The binder covered a surface of PTS sugar transporter subunit IIA that ran from a largely hydrophobic patch, between a glycine-rich loop and a helix, to a polar cluster of histidines and arginines. All structures, and all judgments of whether a mutation raised, lowered or preserved binding, came from computation rather than measurement.

Target sequence: MIAFEDIFNKERIACINRVSSKKRALEELSKLFTRGDSALAEHEVFNSFCDRERLGGTGLGHGVAIPHGRLPGLEGASCALIKLNEGVDYDVADNQPVDLICGLVVPEQYTDEHLVILSALAEMFSDTSMCARLRAARSSQKIHDLLVTWRPEDRRAAM

Starting sequence of the 64-residue minibinder: MKEFDEKKLKKKLDKENKKYLKKIKKIVKGKDLFQKILFNIMMIDLAQESFPNIKIPLEYFEKN

Computed backbone of the complex, before any changes:
């Protein structure tokens, strides 16, 4: 299992009240990848997310989306997270507005490695108690703490 | 010129699709709507990786 503390930087976590559209959500998400000691440009991240999204949307349902893309020059995978107080229309199959948006950027040379990361993220977001805790959090620090301490066995405790 | 390329492309996609299905089934275990959506996301990711210079119509993934 991957360690979320290795891919989530608290500087790349934001609580936002609302955004006007899916495009704006992806723009805000892309800005997060420029925070910290980053060589990434916002437009490169945004274009990569949009290029992938065009092939088929990355909304998972239950208010969750995992936009992702490949970028040159990366040495490892990195994540960013936006929590919206008010969900945005994302054209997801279950028609729920999306309020948890987890971006994933990976090196271009990755082949299958991102699938394992996507599966781990989806497993966490399938935990309704975890999503409730993320949605109740009022700071990026609290969200980061929740992300790096979450374990698959915690899903059963919420039942 | 390009019409015959479409038949070759479909044959290559069908072959690679069987590989994608096996790989993803080892990773995605559930069958609820959430996991079905994740499955399709991963199929598109693998197809794009295998055919980076070709725009594969979305309906191909929905059909297969």
């Amino acid at each position: 299992m991957i360690a979320f503390e290795d891919i989530f930087n608290k500087e790349r976590i934001a609580c936002i009240n609302r955004v006007s559209s899916k495009k704006r959500a992806l723009e805000e998400l892309s800005k997060l990848f420029t925070r910290g000691d980053s060589a990434l440009a916002e437009h490169e991240v945004f274009n990569s997310f949009c290029d992938r999204e065009r092939l088929g949307g990355t909304g998972l349902g239950h208010g969750v989306a995992i936009p992702h893309g490949r970028l040159p020059g990366l040495e490892g995978a990195s994540c960013a997270l936006i929590k919206l107080n008010e969900g945005v229309d994302y054209d997801v199959a279950d028609n729920q507005p999306v309020d948890l948006i987890c971006g994933l950027v990976v090196p271009e040379q990755y082949t299958d490695e991102h699938l394992v990361i996507l599966s781990a993220l989806a497993e966490m977001f399938s935990d309704t108690s975890m999503c409730a805790r993320l949605r109740a959090a009022r700071s990026s620090q609290k969200i980061h703490d929740l992300l790096v301490t979450w374990r698959p066995e915690d899903r059963r405790a919420a039942m | 010129m390009k019409e015959f390329d479409e038949k070759k492309l479909k044959k290559k996609l069908d072959k690679e699709n069987k590989k994608y299905l096996k790989k993803i089934k080892k990773i995605v275990k559930g069958k609820d709507l959430f996991q079905k959506i994740l499955f399709n996301i991963m199929m598109i990711d693998l197809a794009q990786e295998s055919f980076p210079n070709i725009k594969i119509p979305l309906e191909y993934f929905e059909k297969n």

The binder's second helix supplied most of the interface. Its F34, I37, L38 and M42 covered the hydrophobic patch, which included target L60, L115, L118, A122 and F125. Further along, binder D45 formed a salt bridge with target R52 and hydrogen bonds with H68 and H114, while binder E49 paired with target R70. Each candidate was made by mutating the template, the best design up to that point.

The variant carrying I44Y and D45N was predicted to engage the target far less strongly than the template did. Binder I44 had rested against target R52 and L55, beside the D45 salt bridge. The candidate could not be placed reliably, so its new contacts were unknown. Neutralizing the carboxylate, adding a bulky ring next to it, or both might have been responsible.

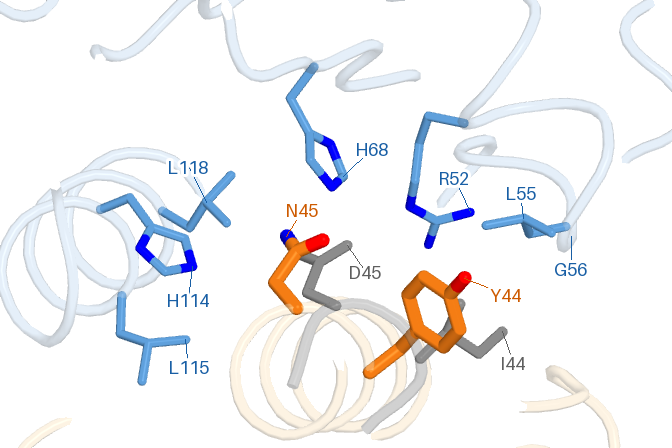
Binder D45N and I44Y near target R52, L55, H68 and H114, with old side chains in gray, new ones in orange and target residues in blue. Only one of the repeated predictions is pictured each time, with dashes for its possible hydrogen bonds; the text follows the consensus of the predictions, so the two can differ.

Relative to the template, the combination of F34Y, L38V and Q48M was expected to bind worse. Binder F34 and L38 had shared target L60 and A122, and binder Q48 had touched target L55. No dependable binding mode emerged. A hydroxyl might have been costly to bury at position 34, and valine might have left a gap at 38.

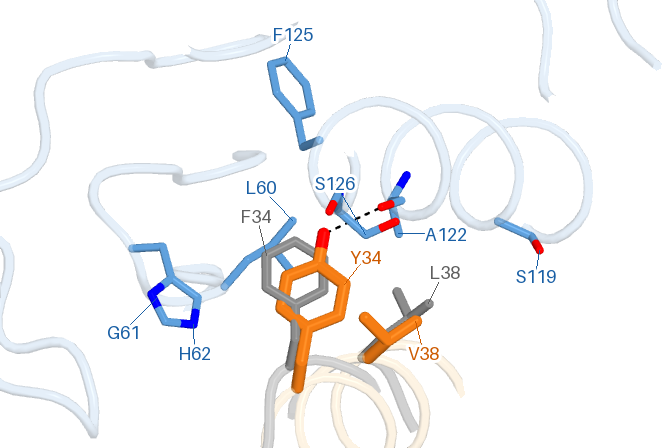
Binder F34Y and L38V near target L60, H62, A122 and F125.

In our computational screen, I27Q, M42K and D45V together were predicted to weaken binding greatly. Binder I27 and M42 had both covered target L115. The mutations put polar or charged groups at these hydrophobic positions and a hydrocarbon in place of the acid facing target R52. Either mismatch was a plausible cause, although the candidate's placement was uncertain.

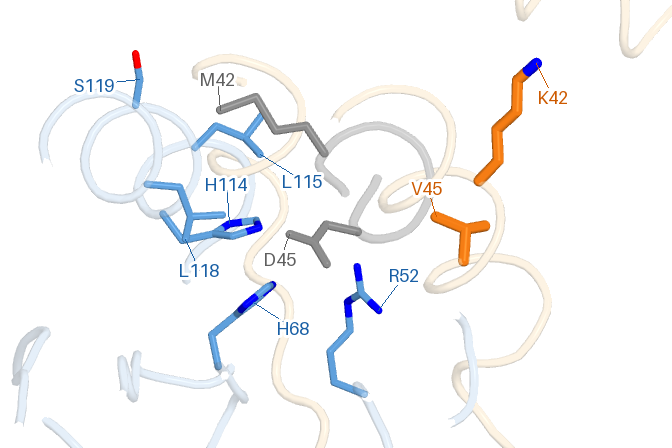
Binder D45V and M42K, laid onto the template's pose, near target R52, H68, L115 and L118.

According to the structural model, F34V with I41V decreased binding to the target. Binder F34 had spanned from target L60 to F125, while binder I41 had met target T58 and hydrogen-bonded through its backbone to R52. The shorter valines probably buried less surface, but the complex was too uncertain to confirm this.

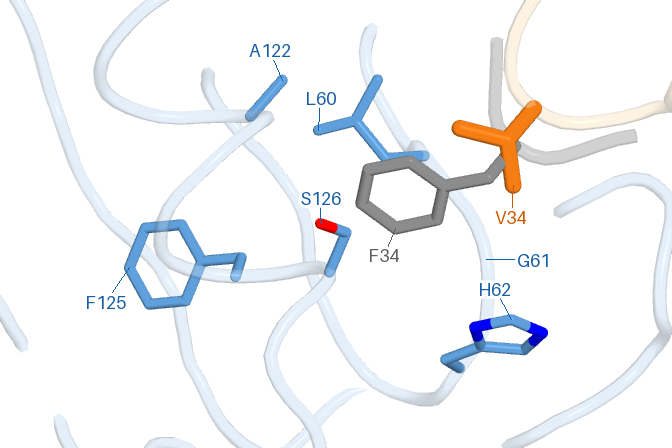
Binder F34V, superimposed on the template's pose, near target L60, H62 and F125.

With F34L and L38F, predicted binding went down. This exchange moved the aromatic ring one helical turn, to where binder L38 had fitted against target L60, L118 and A122. No trustworthy contacts were obtained, but since composition was unchanged, the position of the bulk appeared to matter.

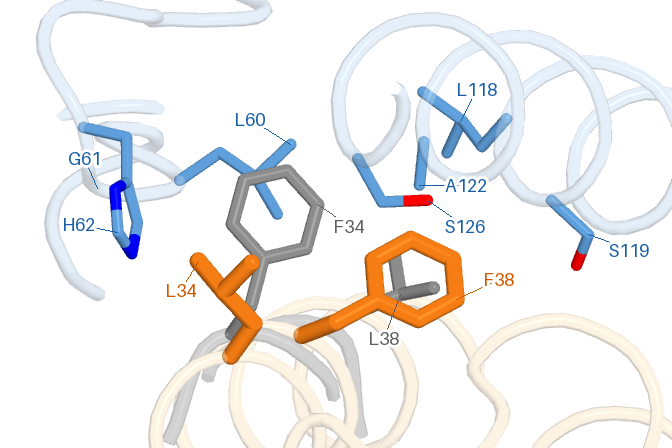
Binder F34L and L38F near target L60, H62, L118 and A122.

The D45V, L46Y and E49S variant was computed to engage the target less strongly than the template did. It lacked the acids that had paired with target R52 and R70, and it enlarged a residue lying against target L115. Its orientation was unresolved, and the loss could not be assigned to one mutation.

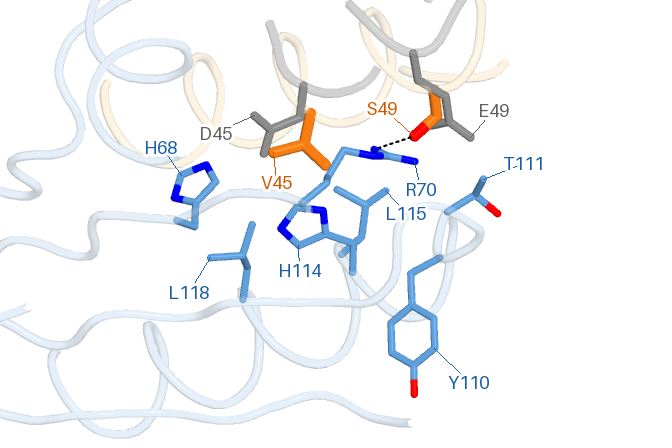
Binder D45V and E49S near target H68, R70, T111 and H114.

Compared with the template, I37N with I54M was predicted to bind better. Binder I37 had simply leaned on target L60, whereas N37 kept that contact and added a hydrogen bond to the L60 backbone. Loops often leave backbone groups free to pair with a side-chain amide. Binder position 54 had no consistent target contact before or after, making N37 the likelier, though unproven, source of the gain. In the first helix, binder Y20 replaced I27 against target L115, and binder K23 lost its salt bridge to target D112. Both mutations were carried into the new template.

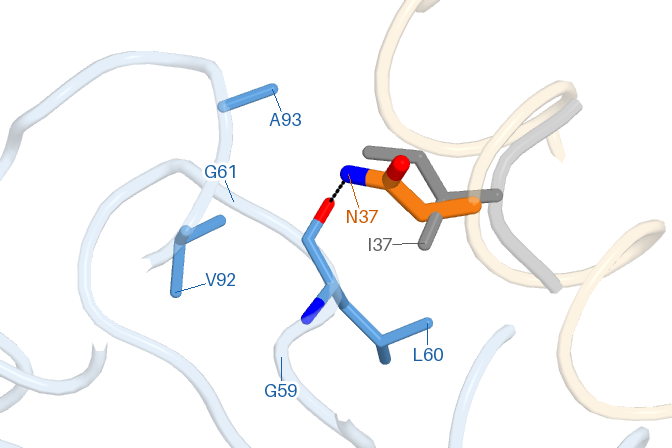
Binder I37N near target G59, L60 and G61.

In the screen, F34S, D45T and E49R were predicted to weaken binding severely. Serine removed the ring covering target L60 and F125, threonine removed the charge facing target R52, and arginine reversed the charge beside target T111 and D112. The binder found no reliable position, perhaps because both ends of its interface were disturbed at once.

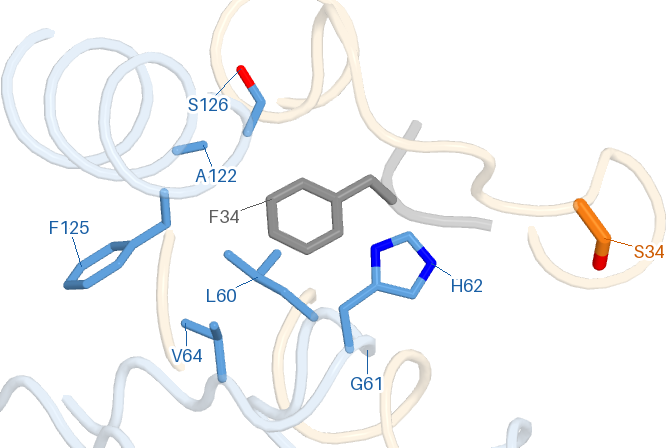
Binder F34S, overlaid on the template's pose, near target L60, V64 and F125.

In the model, V28S, L33Y and D45S left binding about the same, and the template was retained. Binder S45 lost the salt bridge but hydrogen-bonded to target R52 and H68. Binder position 28 lost its contact with target S126, while position 33 exchanged target D94 for G61 and H62. A charge at binder position 45 was thus dispensable in this combination, although gains elsewhere might have masked a cost.

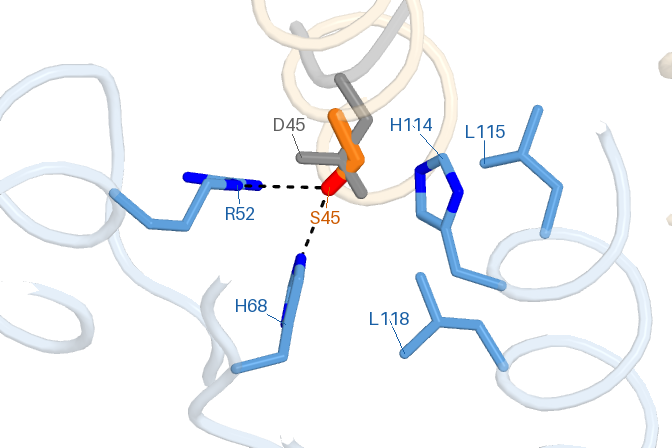
Binder D45S near target R52, H68 and H114.

With F34L, F51K and L58A, computed binding went up sharply. Binder L34 kept the contacts with target L60, H62, F125 and S126 but gave up G61 and V64. Binder loop position 51 made no persistent target contact in either form, and binder L58 had only grazed target R54 and L55, which alanine no longer did. The binder shifted, restoring the salt bridge from its K23 to target D112 and returning its I27 to target L115. The smaller leucine might have let the helices settle more favorably, although the loop mutations could also have contributed. All three entered the template.

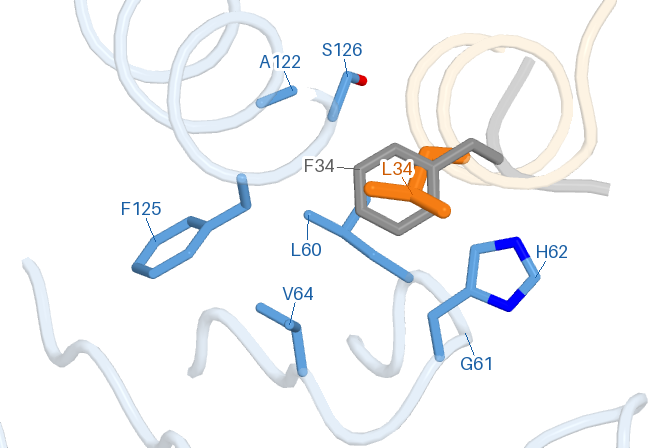
Binder F34L near target L60, H62, F125 and S126.

The L34F and L38F variant was predicted to engage the target far less strongly than this new template did. Binder L34 had lain against target L60 and F125, and binder L38 against target L118, S119 and A122. Rings on successive turns might have overfilled this patch, but no credible placement was available to show it.

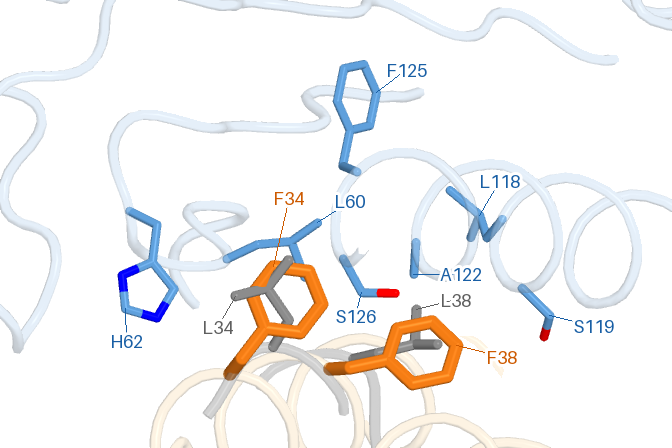
Binder L34F and L38F near target L60, L118, A122 and F125.

Relative to the template, L38F with K63R was expected to bind far worse. Binder F38 retained the leucine's partners and also reached target L60, but the binder moved and its L34 lost target L60 and H62. Binder position 63 made no lasting target contact with either side chain. The ring therefore seemed to gain its contact at a neighbor's expense.

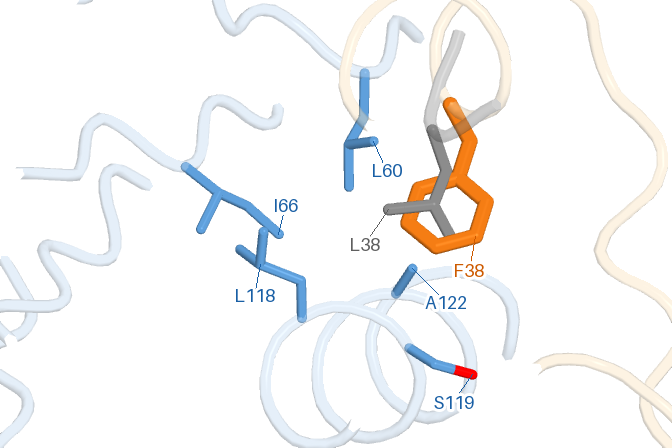
Binder L38F near target L60, L118, S119 and A122.

In our screen, L34F with K63R was predicted to weaken binding greatly. Binder F34 regained target G61 and V64, yet binder L33 parted from target D94 and binder E49 from target L55. With R63 still off the interface, the ring was the likelier cause, even though it touched more of the target than leucine had.

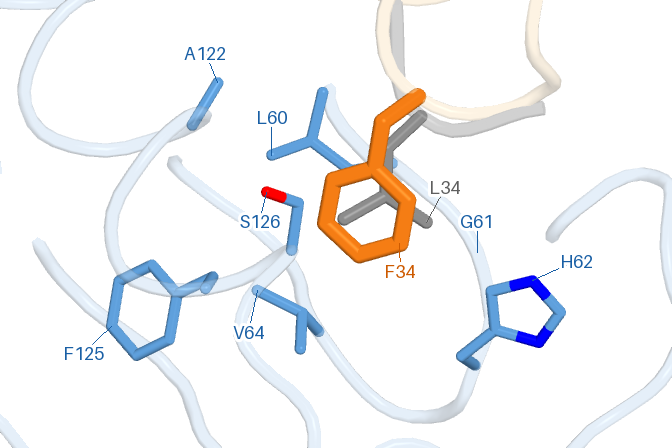
Binder L34F near target L60, G61, V64 and F125.

According to the model, L33E, L34F and M42A decreased binding substantially. Binder E33 brought a negative charge close to target D94, where leucine had made an uncharged contact. Binder A42 kept target L115 but no longer reached S119, and the ring at binder position 34 again extended to target G61 and V64. Repulsion, lost packing and added bulk could each have contributed.

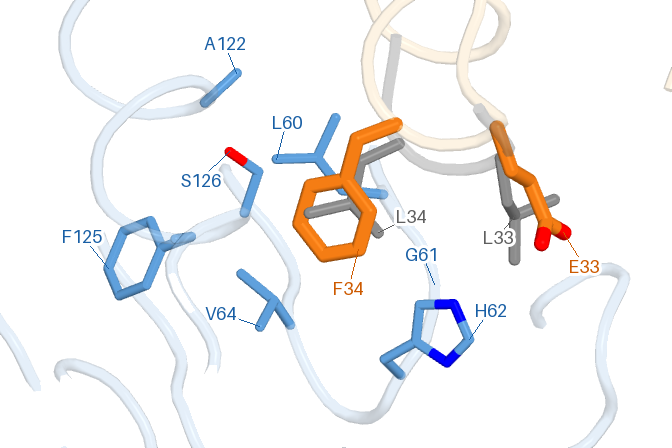
Binder L34F and L33E with target L60, G61, H62 and F125.

With L34F and Q48E, predicted binding fell. Binder position 48 only brushed target L55, whether as glutamine or glutamate. Binder F34 made the same broader contacts as before, and binder E49 again lost target L55, suggesting that the ring subtly altered how the helix sat.

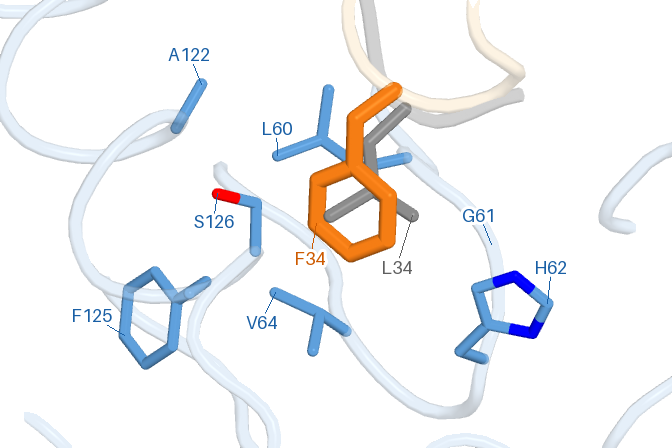
Binder L34F beside target G61, H62, V64 and S126.

The L38F, N53E and I56V variant was computed to engage the target much less strongly than the template did. Neither binder loop position had a regular target partner before or after mutation. Binder F38 added target L60, the pose shifted, and binder L34 lost target H62 and F125, consistent with too much bulk at position 38.

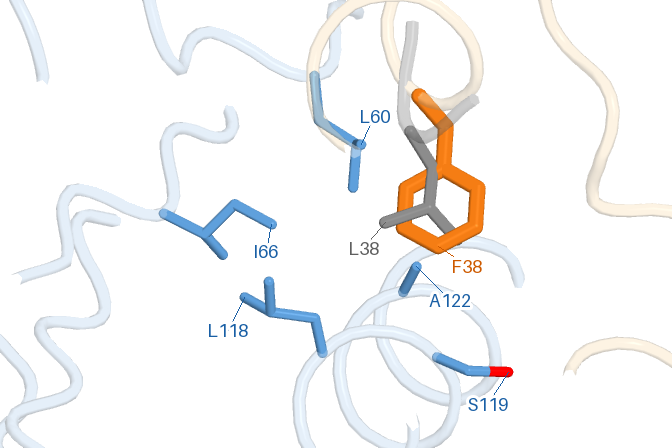
Binder L38F beside target L60, I66, L118 and A122.

Against the template, L34F with S50E was expected to bind far worse. Binder position 50 held no stable target contact as either residue. Binder F34 once more reached target G61 and V64, while binder L33 and E49 lost target D94 and L55, respectively. This repeated pattern pointed toward the phenylalanine, although such small contact changes did not fully explain so large a loss.

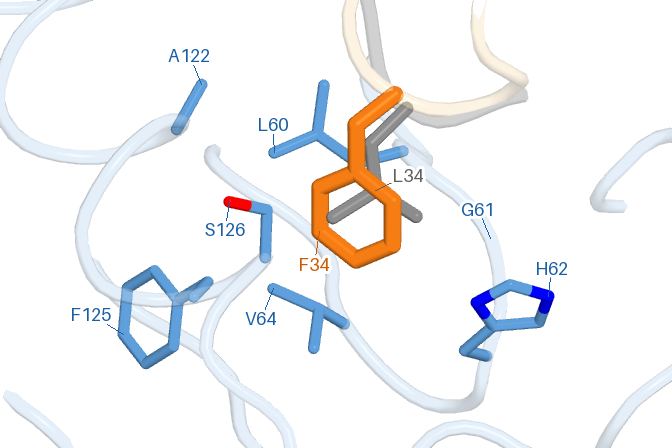
Binder L34F with target L60, V64, A122 and F125.

In the screen, L34F, Q48E and K63R were predicted to weaken binding. Binder F34 again added target G61 and V64, binder E48 sat more fully against target L55, and binder R63 had no steady partner. Both L34F candidates containing Q48E lost less than those without it, hinting at partial compensation that the contacts did not clearly explain.

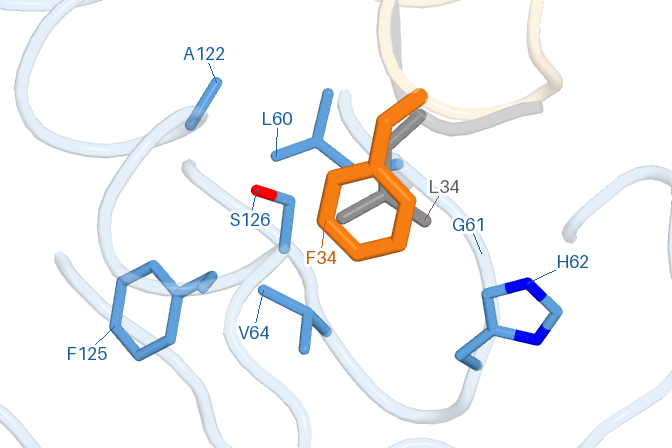
Binder L34F with target L60, G61, H62 and V64.

With L38F and S50E, modelled binding dropped steeply. Binder E50 remained off the interface, and binder F38 again reached target L60. Binder L34 lost target F125, binder M42 lost target S119, and binder D45 lost its hydrogen bond to target H114. Binder E49 gained a bond to that histidine but approached the like-charged target D112. The larger side chain appeared to disturb contacts along the helix.

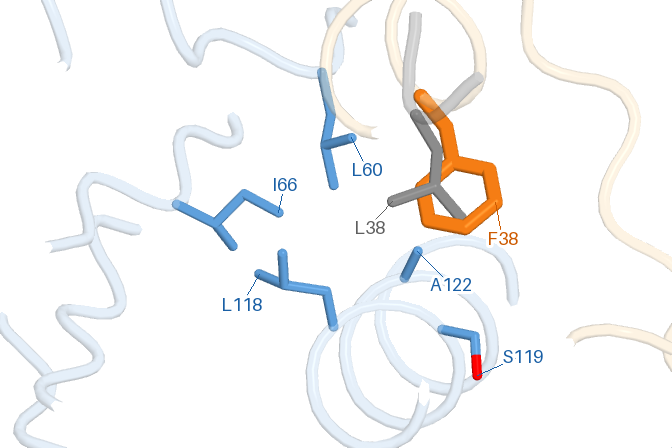
Binder L38F with target L60, I66, S119 and A122.

The best design overall carried F34L, I37N, F51K, I54M and L58A. It was predicted to bind far better than the starting design, and its interface was modelled with confidence.

Final sequence: MKEFDEKKLKKKLDKENKKYLKKIKKIVKGKDLLQKNLFNIMMIDLAQESKPNMKIPAEYFEKN

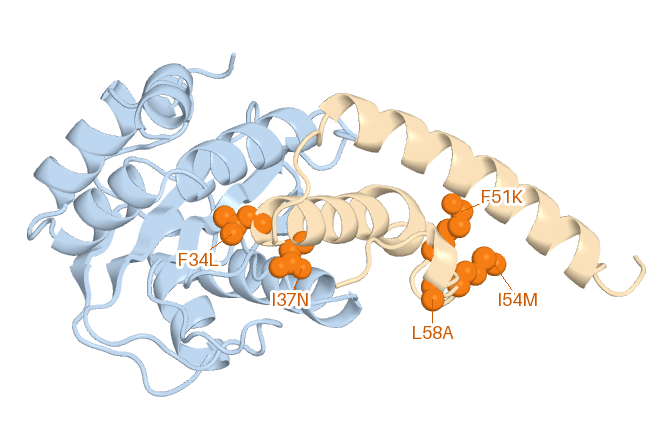
The final complex, with the target in pale blue, the binder in pale orange and side chains differing from the start as orange spheres.

Taken together, the predictions favored a helix presenting medium-sized, nonaromatic side chains to the hydrophobic patch: binder L34 against target L60, H62 and F125, binder L38 against target L118 and A122, and binder M42 and L46 against target L115. At the patch's edge they favored binder N37, whose amide bonded to the target's loop backbone. At the polar end, the favored design kept binder I41 and I44 beside target R52, binder D45 between target R52, H68 and H114, and salt bridges from binder E49 to target R70 and binder K23 to target D112. Serine, which preserved hydrogen bonding, was the only replacement for D45 found in a candidate with no predicted loss.

The predictions disfavored phenylalanine at binder position 38 and, in the final template, at 34, despite the extra contacts each ring made. They also went against candidates that cut positions 34, 38 or 42 down to small residues, put a charge at 42 or valine at 45, or placed an acid beside target D94. Because every candidate combined mutations, these preferences remained inferences, best supported at binder positions 34 and 38, where leucine was repeatedly favored.